Interviewer: The target is a DUF2693 domain-containing protein from Bacteroides: MKRKIDKSKLESCKLVWKKRIAAEKGISEKCAEKTVQSCIELIERMLYGNAMIAFHKQDGTFCMEQGTLVGYEKDFHREFKITSRQMSVVYWSMEQHAWRRFMIGNLLEWKAIV

The starting nanobody, numbered sequentially along its chain, is: QVQLQESGGGLVQPGGSLRLSCAASGRTDSIGAMSWFRQAPGKEREFVAVAIWFGGETFYADSVQGRFTVSRDDAKNTVYLQMNSLKPEDTAVYYCAIASLDDDGDLSTYWGQGTQVTVSA

The two are predicted to dock like this:
């Protein structure tokens, strides 16, 4: 990404995501906020490099794989952006050689890969 | 919203060549990676090759590296799989898959119906 995400747009997305996740998972907004913040930081990392991502698939199974957003704008020929309506995060799977996604609310943890 | 048309399969002798095509139509303005997968009888579908839409990068499964070449024609929204030095082990239904984004940035993957490749004496 060549341009910073508008701080006010980012905060409105985070608020919507937080309220939706808290409602869907039946958890406090404080817990949902931690997941949302972790997801935003993961996105920021993946725009410039690789991360090991741990999450639950929609069927409940655990998944952990290396992913990135480097190449997103080149491959899809569109600017990367986040929206309040999005429910998932797209990433390129290094292991599967494919674009995949995880649901924001299902993110467990992640670690930068150098 | 994206339709895929595969073609080019058939019966060929070991050592022969085939060229598969996959043409995308419909909403093609946000097509990303275009991939080939294959499925032999009684086996799980496996990755064969991928072409990144803009940038020209390609990746291959180890089993086909050096024998298969993926390429694309941007004007026709078409990806090709040139298969050389074919072996009986390459016998499978070959599927084309395309990643596409909607207006909200949500990912969808579309699959073709498949085209049969049979390598036998």
């Amino acid at each position: 990404m060549k341009r910073k995400i508008d701080k006010s747009k980012l905060e409105s997305c985070k608020l919507v995501w937080k309220k939706r996740i808290a409602a869907e998972k039946g958890i406090s907004e404080k817990c949902a906020e931690k997941t949302v913040q972790s997801c935003i930081e993961l996105i920021e990392r993946m725009l410039y490099g690789n991360a090991m991502i741990a999450f639950h698939k929609q069927d409940g199974t655990f998944c952990m794989e290396q992913g990135t957003l480097v190449g997103y704008e080149k491959d899809f020929h569109r600017e990367f952006k986040i929206t309040s309506r999005q429910m998932s995060v797209v990433y390129w799977s290094m292991e599967q050689h494919a674009w995949r996604r995880f649901m924001i609310g299902n993110l467990l943890e992640w670690k930068a890969i150098v | 919203q994206v339709q895929l048309q595969e073609s080019g399969g058939g019966l060929v002798q070991p050592g022969g060549s085939l060229r598969l095509s996959c043409a995308a139509s419909g909403r093609t303005d946000s097509i990303g990676a275009m991939s080939w997968f294959r499925q032999a009888p009684g086996k799980e579908r496996e990755f064969v090759a991928v072409a990144i839409w803009f940038g020209g990068e390609t990746f291959y499964a180890d089993s086909v590296q050096g024998r298969f070449t993926v390429s694309r024609d941007d004007a026709k929204n078409t990806v090709y799989l040139q298969m050389n030095s074919l072996k009986p082990e390459d016998t499978a239904v070959y599927y084309c898959a395309i990643a596409s984004l909607d207006d909200d940035g949500d990912l969808s993957t579309y699959w073709g119906q498949g085209t049969q490749v049979t390598v036998s004496a």

Designer: All the structures and effects here are computed predictions about the interface, not measurements.

Interviewer: After Ser30Gln and Ala99Met, is the binder predicted to bind more or less avidly?

Designer: Far less avidly, it seems, so the starting design stays as the template, our best so far. The binder's Ser30, in CDR1, hydrogen-bonds to target Arg78, and its Ala99, in CDR3, rests against target Trp99. Longer side chains may crowd these spots, but the mutant cannot be placed reliably.

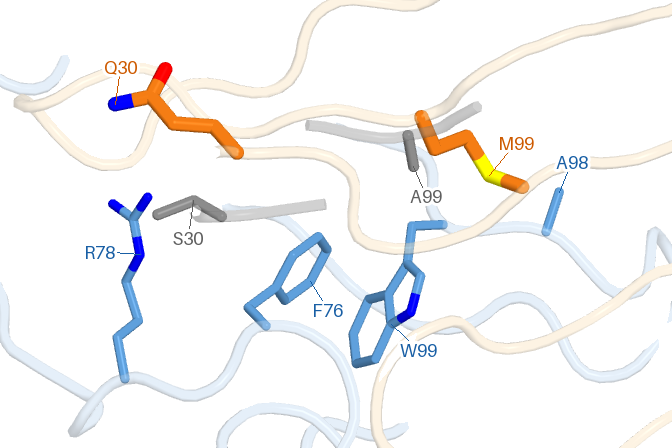
Ala99Met and Ser30Gln near target Phe76, Arg78 and Trp99, with old side chains gray, new ones orange and target residues blue. Each close-up shows one of several predicted models, with close polar atoms joined by dashes; the text counts only contacts that most of the models share.

Interviewer: True or false: Val50Leu with Asp106His would cost predicted binding.

Designer: True, a great deal. Val50 in CDR2 only grazes target Trp92 and His97, and Asp106 in CDR3 brushes target Gln86, Met87 and Ser88. The mutant has no dependable pose, and such light contacts don't explain the loss.

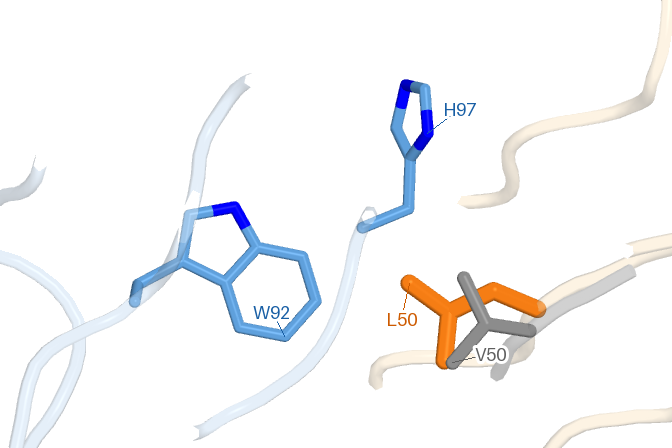
Val50Leu beside target Trp92 and His97.

Interviewer: Predict the direction in which Gly55Ala and Leu101Phe shift affinity.

Designer: Downward; predicted affinity drops sharply. Gly55 in CDR2 hardly reaches target Lys74, but Leu101 in CDR3 nestles against target Tyr72, Phe76 and Arg78, its backbone hydrogen-bonding to that arginine. A rigid ring may not fit there, though the new pose is uncertain and either mutation could be responsible.

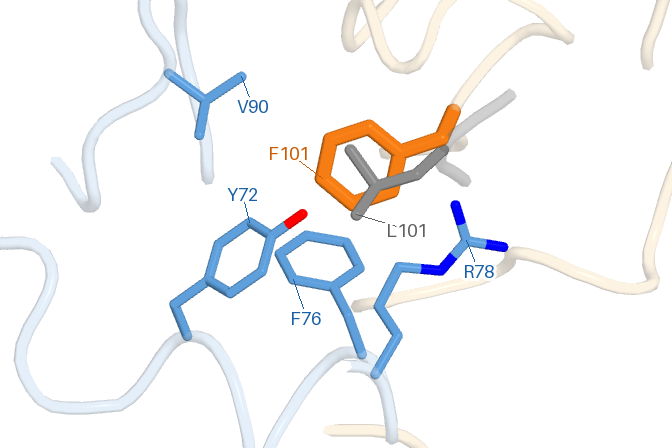
Leu101Phe among target Tyr72, Phe76, Arg78 and Val90.

Interviewer: With Gly105Ala and Leu107Met, is modelled binding tighter or weaker?

Designer: Much weaker in the model, with no trustworthy pose. Both sit in CDR3: Gly105 skims target Arg78 and Val90, while Leu107 lies against target Phe76, Val90, Trp99 and Arg100. That largely greasy patch may prefer leucine's branched shape, though the two mutations can't be separated.

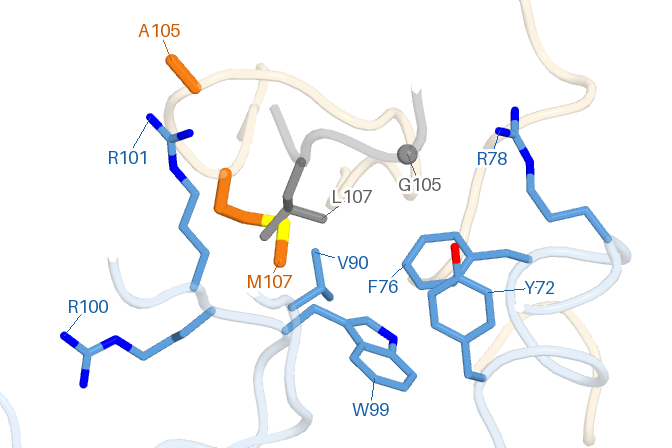
Leu107Met and Gly105Ala overlaid on the template's pose, near target Phe76, Arg78, Val90 and Trp99.

Interviewer: True or false: Leu101Met alone would cost predicted binding.

Designer: True, the predicted loss is large, and the binder no longer docks convincingly. Methionine is hydrophobic too, but longer and unbranched. I infer that target Tyr72, Phe76 and Arg78 select for shape as well as greasiness.

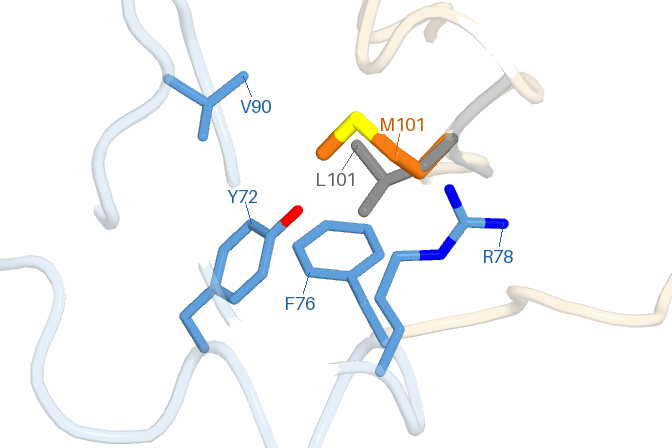
Leu101Met among target Tyr72, Phe76 and Arg78.

Interviewer: Which way do Ser30Tyr and Leu101Tyr move affinity?

Designer: Steeply downward, by prediction. Both original residues hydrogen-bond to target Arg78, Leu101 through its backbone. Two bulky rings might crowd that arginine, but there is no reliable pose to check.

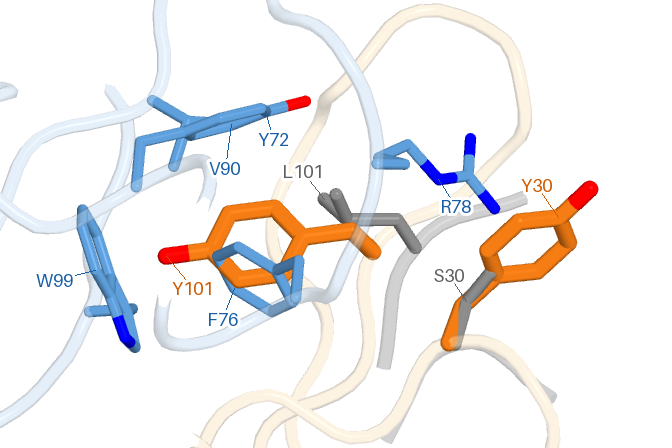
Leu101Tyr and Ser30Tyr overlaid on the template's pose, near target Tyr72, Phe76 and Arg78.

Interviewer: After Asp102Phe and Leu107Phe, should the binder hold on more or less avidly?

Designer: Far less avidly, the prediction says. Asp102 in CDR3 makes a backbone hydrogen bond to target Arg78, and phenylalanine removes a negative charge near that arginine. The other ring must fit Leu107's patch. Where this mutant sits is unresolved.

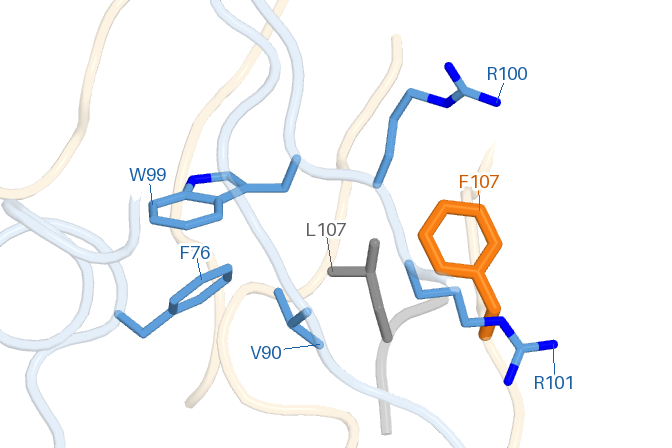
Leu107Phe overlaid on the template's pose, near target Phe76, Val90 and Trp99.

Interviewer: True or false: Leu101Tyr by itself would cost predicted binding.

Designer: True, heavily, and again no pose is credible. So this mutation does harm without Ser30Tyr. Target Tyr72 and Phe76 might seem to invite another aromatic ring, yet the space apparently suits leucine better.

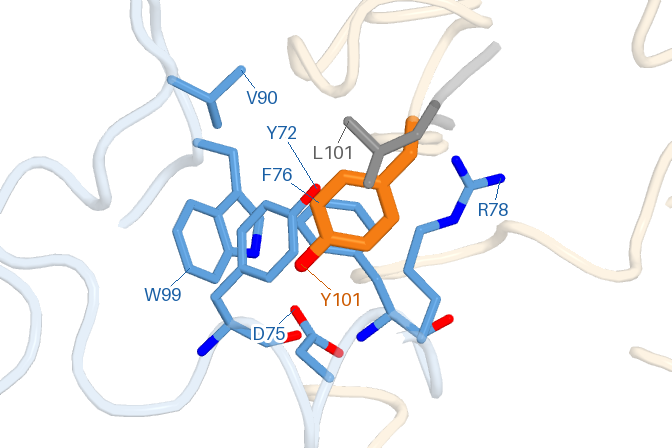
Leu101Tyr overlaid on the template's pose, near target Tyr72, Phe76 and Arg78.

Interviewer: Predict how Leu107Asp shifts affinity.

Designer: Downward; it likely drops a long way, and the placement becomes uncertain. Target Arg100 offers a positive charge nearby, but leucine also covers target Phe76, Val90 and Trp99. Burying a carboxylate against those probably costs more than any charge pairing repays.

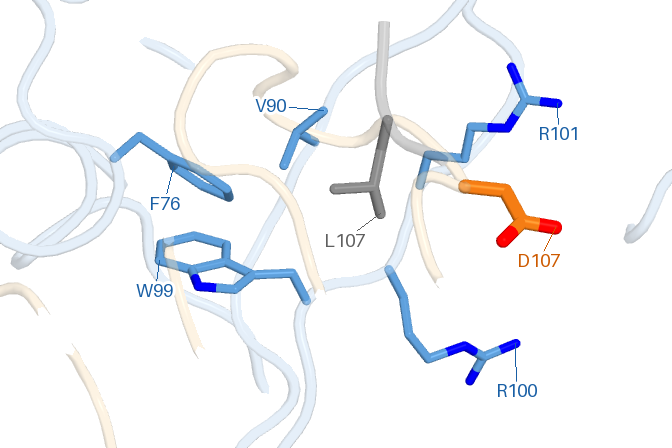
Leu107Asp overlaid on the template's pose, near target Phe76, Val90, Trp99 and Arg100.

Interviewer: Does Leu107Phe alone make modelled binding more or less avid?

Designer: Less avid, it seems, though the drop is milder than with aspartate. Phenylalanine keeps the hydrophobic character but still yields no firm pose, suggesting that the patch around target Val90 and Trp99 is also particular about shape.

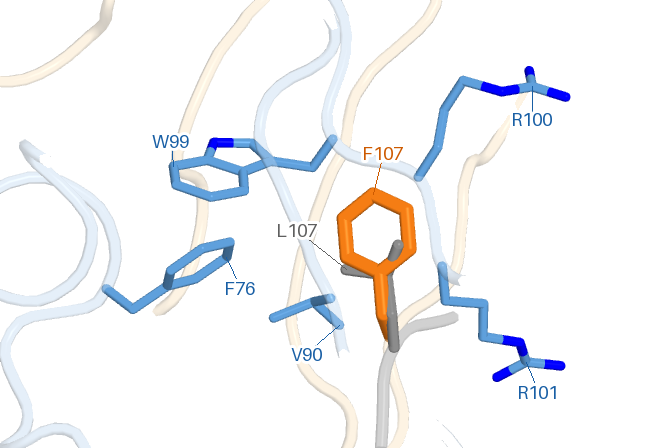
Leu107Phe beside target Phe76, Val90 and Trp99.

Interviewer: True or false: Val50Thr with Leu101Arg would cost predicted binding.

Designer: True, by a wide margin. Threonine adds a hydroxyl near target Trp92, while arginine brings a long, positive side chain toward target Arg78. Repulsion or poor fit is plausible, but the pose is too uncertain to tell. The template is still the starting design.

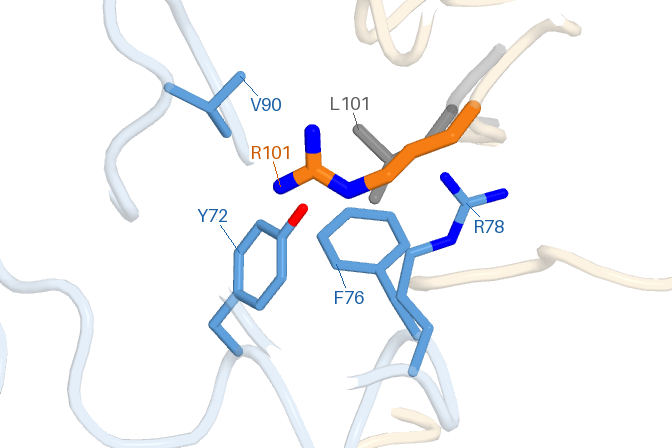
Leu101Arg overlaid on the template's pose, near target Tyr72, Phe76 and Arg78.

Interviewer: In which direction do Thr58Lys and Gly105Asn shift affinity?

Designer: Upward; affinity likely rises, and both enter the template. Where Gly105 only skimmed the surface, asparagine's amide hydrogen-bonds to target Arg78. Binder position 58, in CDR2, has no lasting target contact before or after. The new bond is a plausible reason, but neither mutation is tested alone.

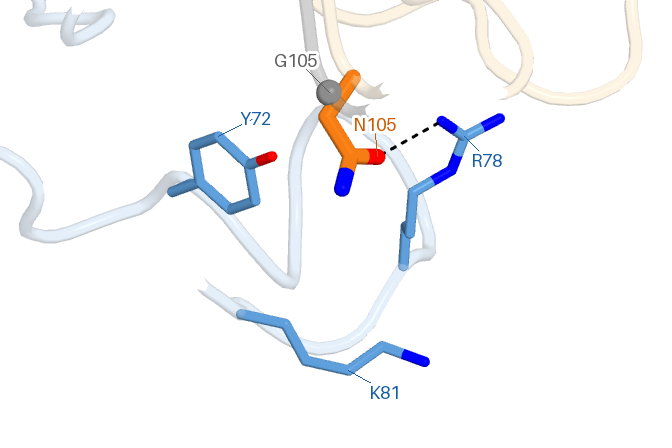
Gly105Asn near target Tyr72, Arg78 and Lys81.

Interviewer: After Gly32Glu and Gly55Thr, is predicted binding more or less avid?

Designer: Less avid, it seems, so neither is kept. Both glycines had only glancing contacts. Now Glu32 in CDR1 presses on target Phe76 and Thr55 on target Lys74, while the binder's Asp104 and Asp106 gain hydrogen bonds. However, its Ala33 leaves target Trp92, and its Ala99 leaves target Phe76 and Trp99. That lost aromatic packing may outweigh the gains.

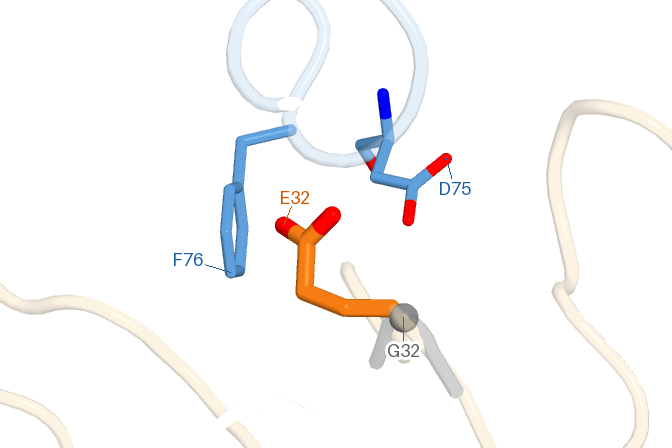
Gly32Glu near target Asp75 and Phe76, with the old binder overlaid on the new pose.

Interviewer: True or false: Asp103Gln with Leu107Phe would cost predicted binding.

Designer: True, a lot, and no clear pose emerges. Asp103 in CDR3 only brushes target Arg78, though its charge may help there. Leu107Phe already fares poorly alone on the earlier template, making it a likely contributor.

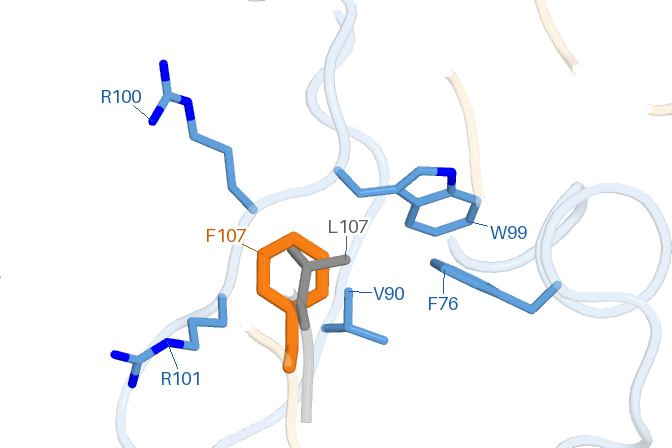
Leu107Phe near target Phe76, Val90, Trp99 and Arg100.

Interviewer: Predict which way Ile52Arg shifts affinity.

Designer: Upward; affinity likely rises, and this becomes the template. Isoleucine in CDR2 lies against target Asp75 without answering its charge. Arginine keeps that contact, adds a salt bridge to it, leans on target Trp92 and hydrogen-bonds to the backbone of target Val70. Elsewhere, binder Phe59 gains target Trp92 and Leu107 gains a backbone bond to target Arg101, although Ala99 loses its aromatic contacts. Charge pairing probably helps offset that loss.

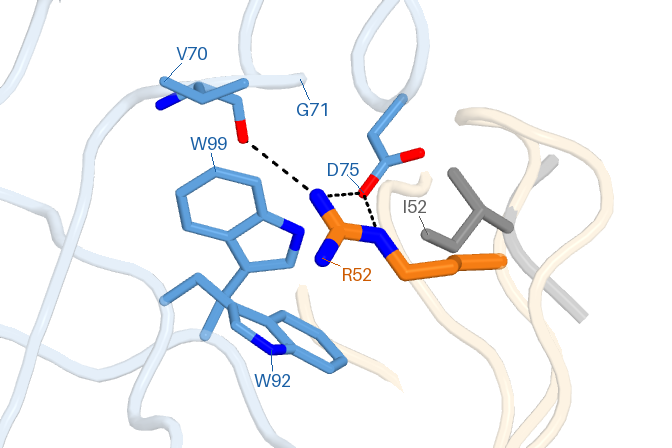
Ile52Arg near target Val70, Asp75 and Trp92.

Interviewer: With Ala33Pro and Asp106Gly, should the binder bind more or less avidly?

Designer: More avidly, the model suggests, and both join the template. Ala33 in CDR1 had only faint contact with target Trp92 and Trp99; proline's ring sits against target Asp75 and Trp99 and may stiffen the loop. Gly106 just brushes target Ser88 but may let CDR3 resettle. There, Asp104 gains a hydrogen bond to target Thr83 and packing against Arg85, Asn105 trades target Arg78 for Tyr72, and Leu107 loses its contacts with target Phe76 and the Arg101 hydrogen bond. The credit can't be divided.

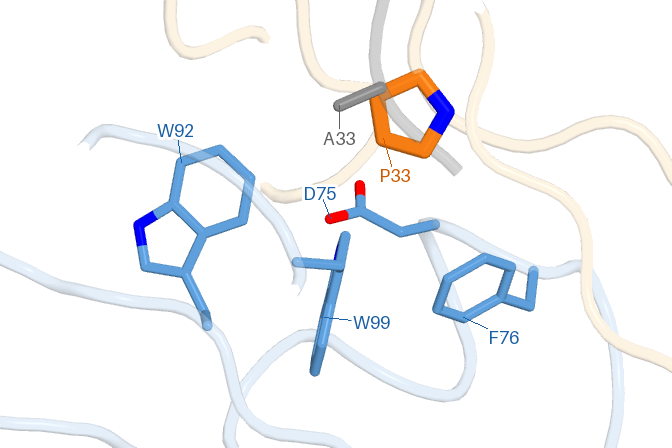
Ala33Pro near target Asp75, Trp92 and Trp99.

Interviewer: True or false: Phe59Trp with Asp104Thr would cost predicted binding.

Designer: True, so the template stands. Phe59 in CDR2 touches target Trp92 and His97; tryptophan keeps only His97. Thr104 still rests on target Arg85 but loses aspartate's salt bridge to it and the hydrogen bond to target Thr83. Binder Asn105 swaps target Tyr72 back for Arg78, and Ser30 and Leu107 regain contacts, apparently without compensating.

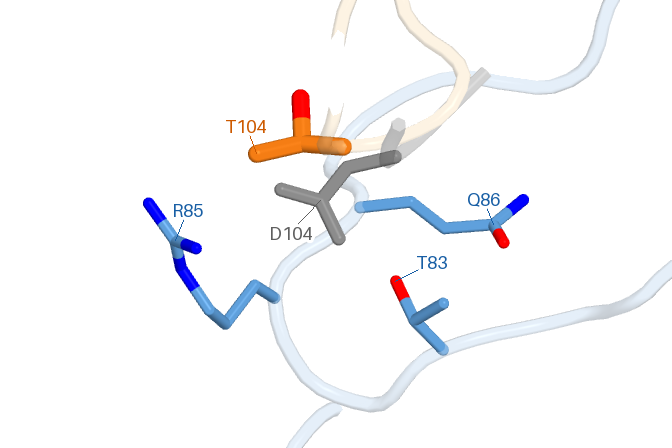
Asp104Thr near target Thr83, Arg85 and Gln86.

Interviewer: Where do Phe59Trp and Asn105Gly send affinity?

Designer: Downward; affinity likely drops, and neither is kept. Trp59 again misses target Trp92. Asn105 hydrogen-bonds to target Tyr72, Gln86 and the Lys81 backbone, whereas glycine merely grazes target Ser88 and Val90. Binder Asp102 and Asp104 each lose a hydrogen bond too, though Leu107 recovers contacts. Asparagine may brace the loop, but Phe59Trp could share the blame.

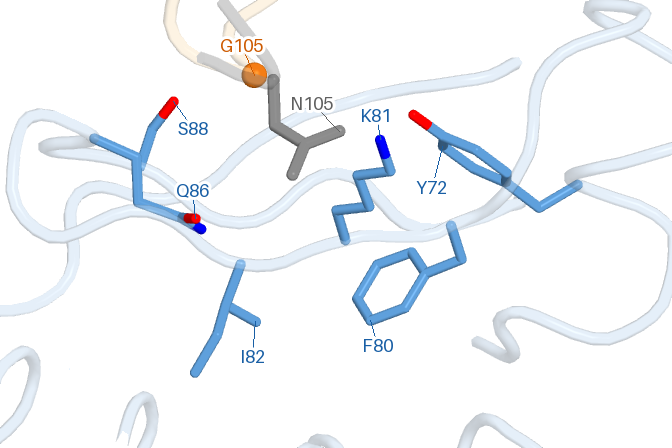
Asn105Gly near target Tyr72, Lys81, Gln86 and Ser88.

Interviewer: Which design comes out best overall?

Designer: The one carrying Ala33Pro, Ile52Arg, Thr58Lys, Gly105Asn and Asp106Gly. It is predicted to bind far better than the start, with a confidently modelled interface: QVQLQESGGGLVQPGGSLRLSCAASGRTDSIGPMSWFRQAPGKEREFVAVARWFGGEKFYADSVQGRFTVSRDDAKNTVYLQMNSLKPEDTAVYYCAIASLDDDNGLSTYWGQGTQVTVSA

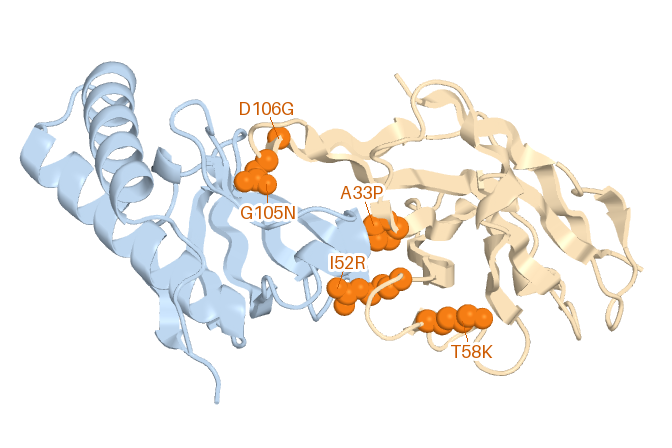
The final complex, with the target pale blue, the binder pale orange and side chains that differ from the start as orange spheres.

Interviewer: What does this target want from a binder?

Designer: The predictions favor two leucines in CDR3: Leu101 against target Tyr72, Phe76 and Arg78, and Leu107 against target Val90, Trp99, Arg100 and Arg101. They also favor complementary charges, with Arg52 facing target Asp75 and, on less direct evidence, Asp104 facing target Arg85.

Around these, the best model has an amide at binder position 105 for hydrogen bonds, a compact proline at 33 against target Trp99, and Phe59 spanning target Trp92 and His97. The binder's Trp53 and Phe54 make backbone bonds to target Asp75, as its Asp102 does to target Arg78.

The predictions argue most clearly against replacing either leucine, since every design with a ring, a charge or even methionine there fares worse. Enlarging binder positions 30, 32, 55, 59 or 99 also looks unpromising, though those changes appear only in pairs.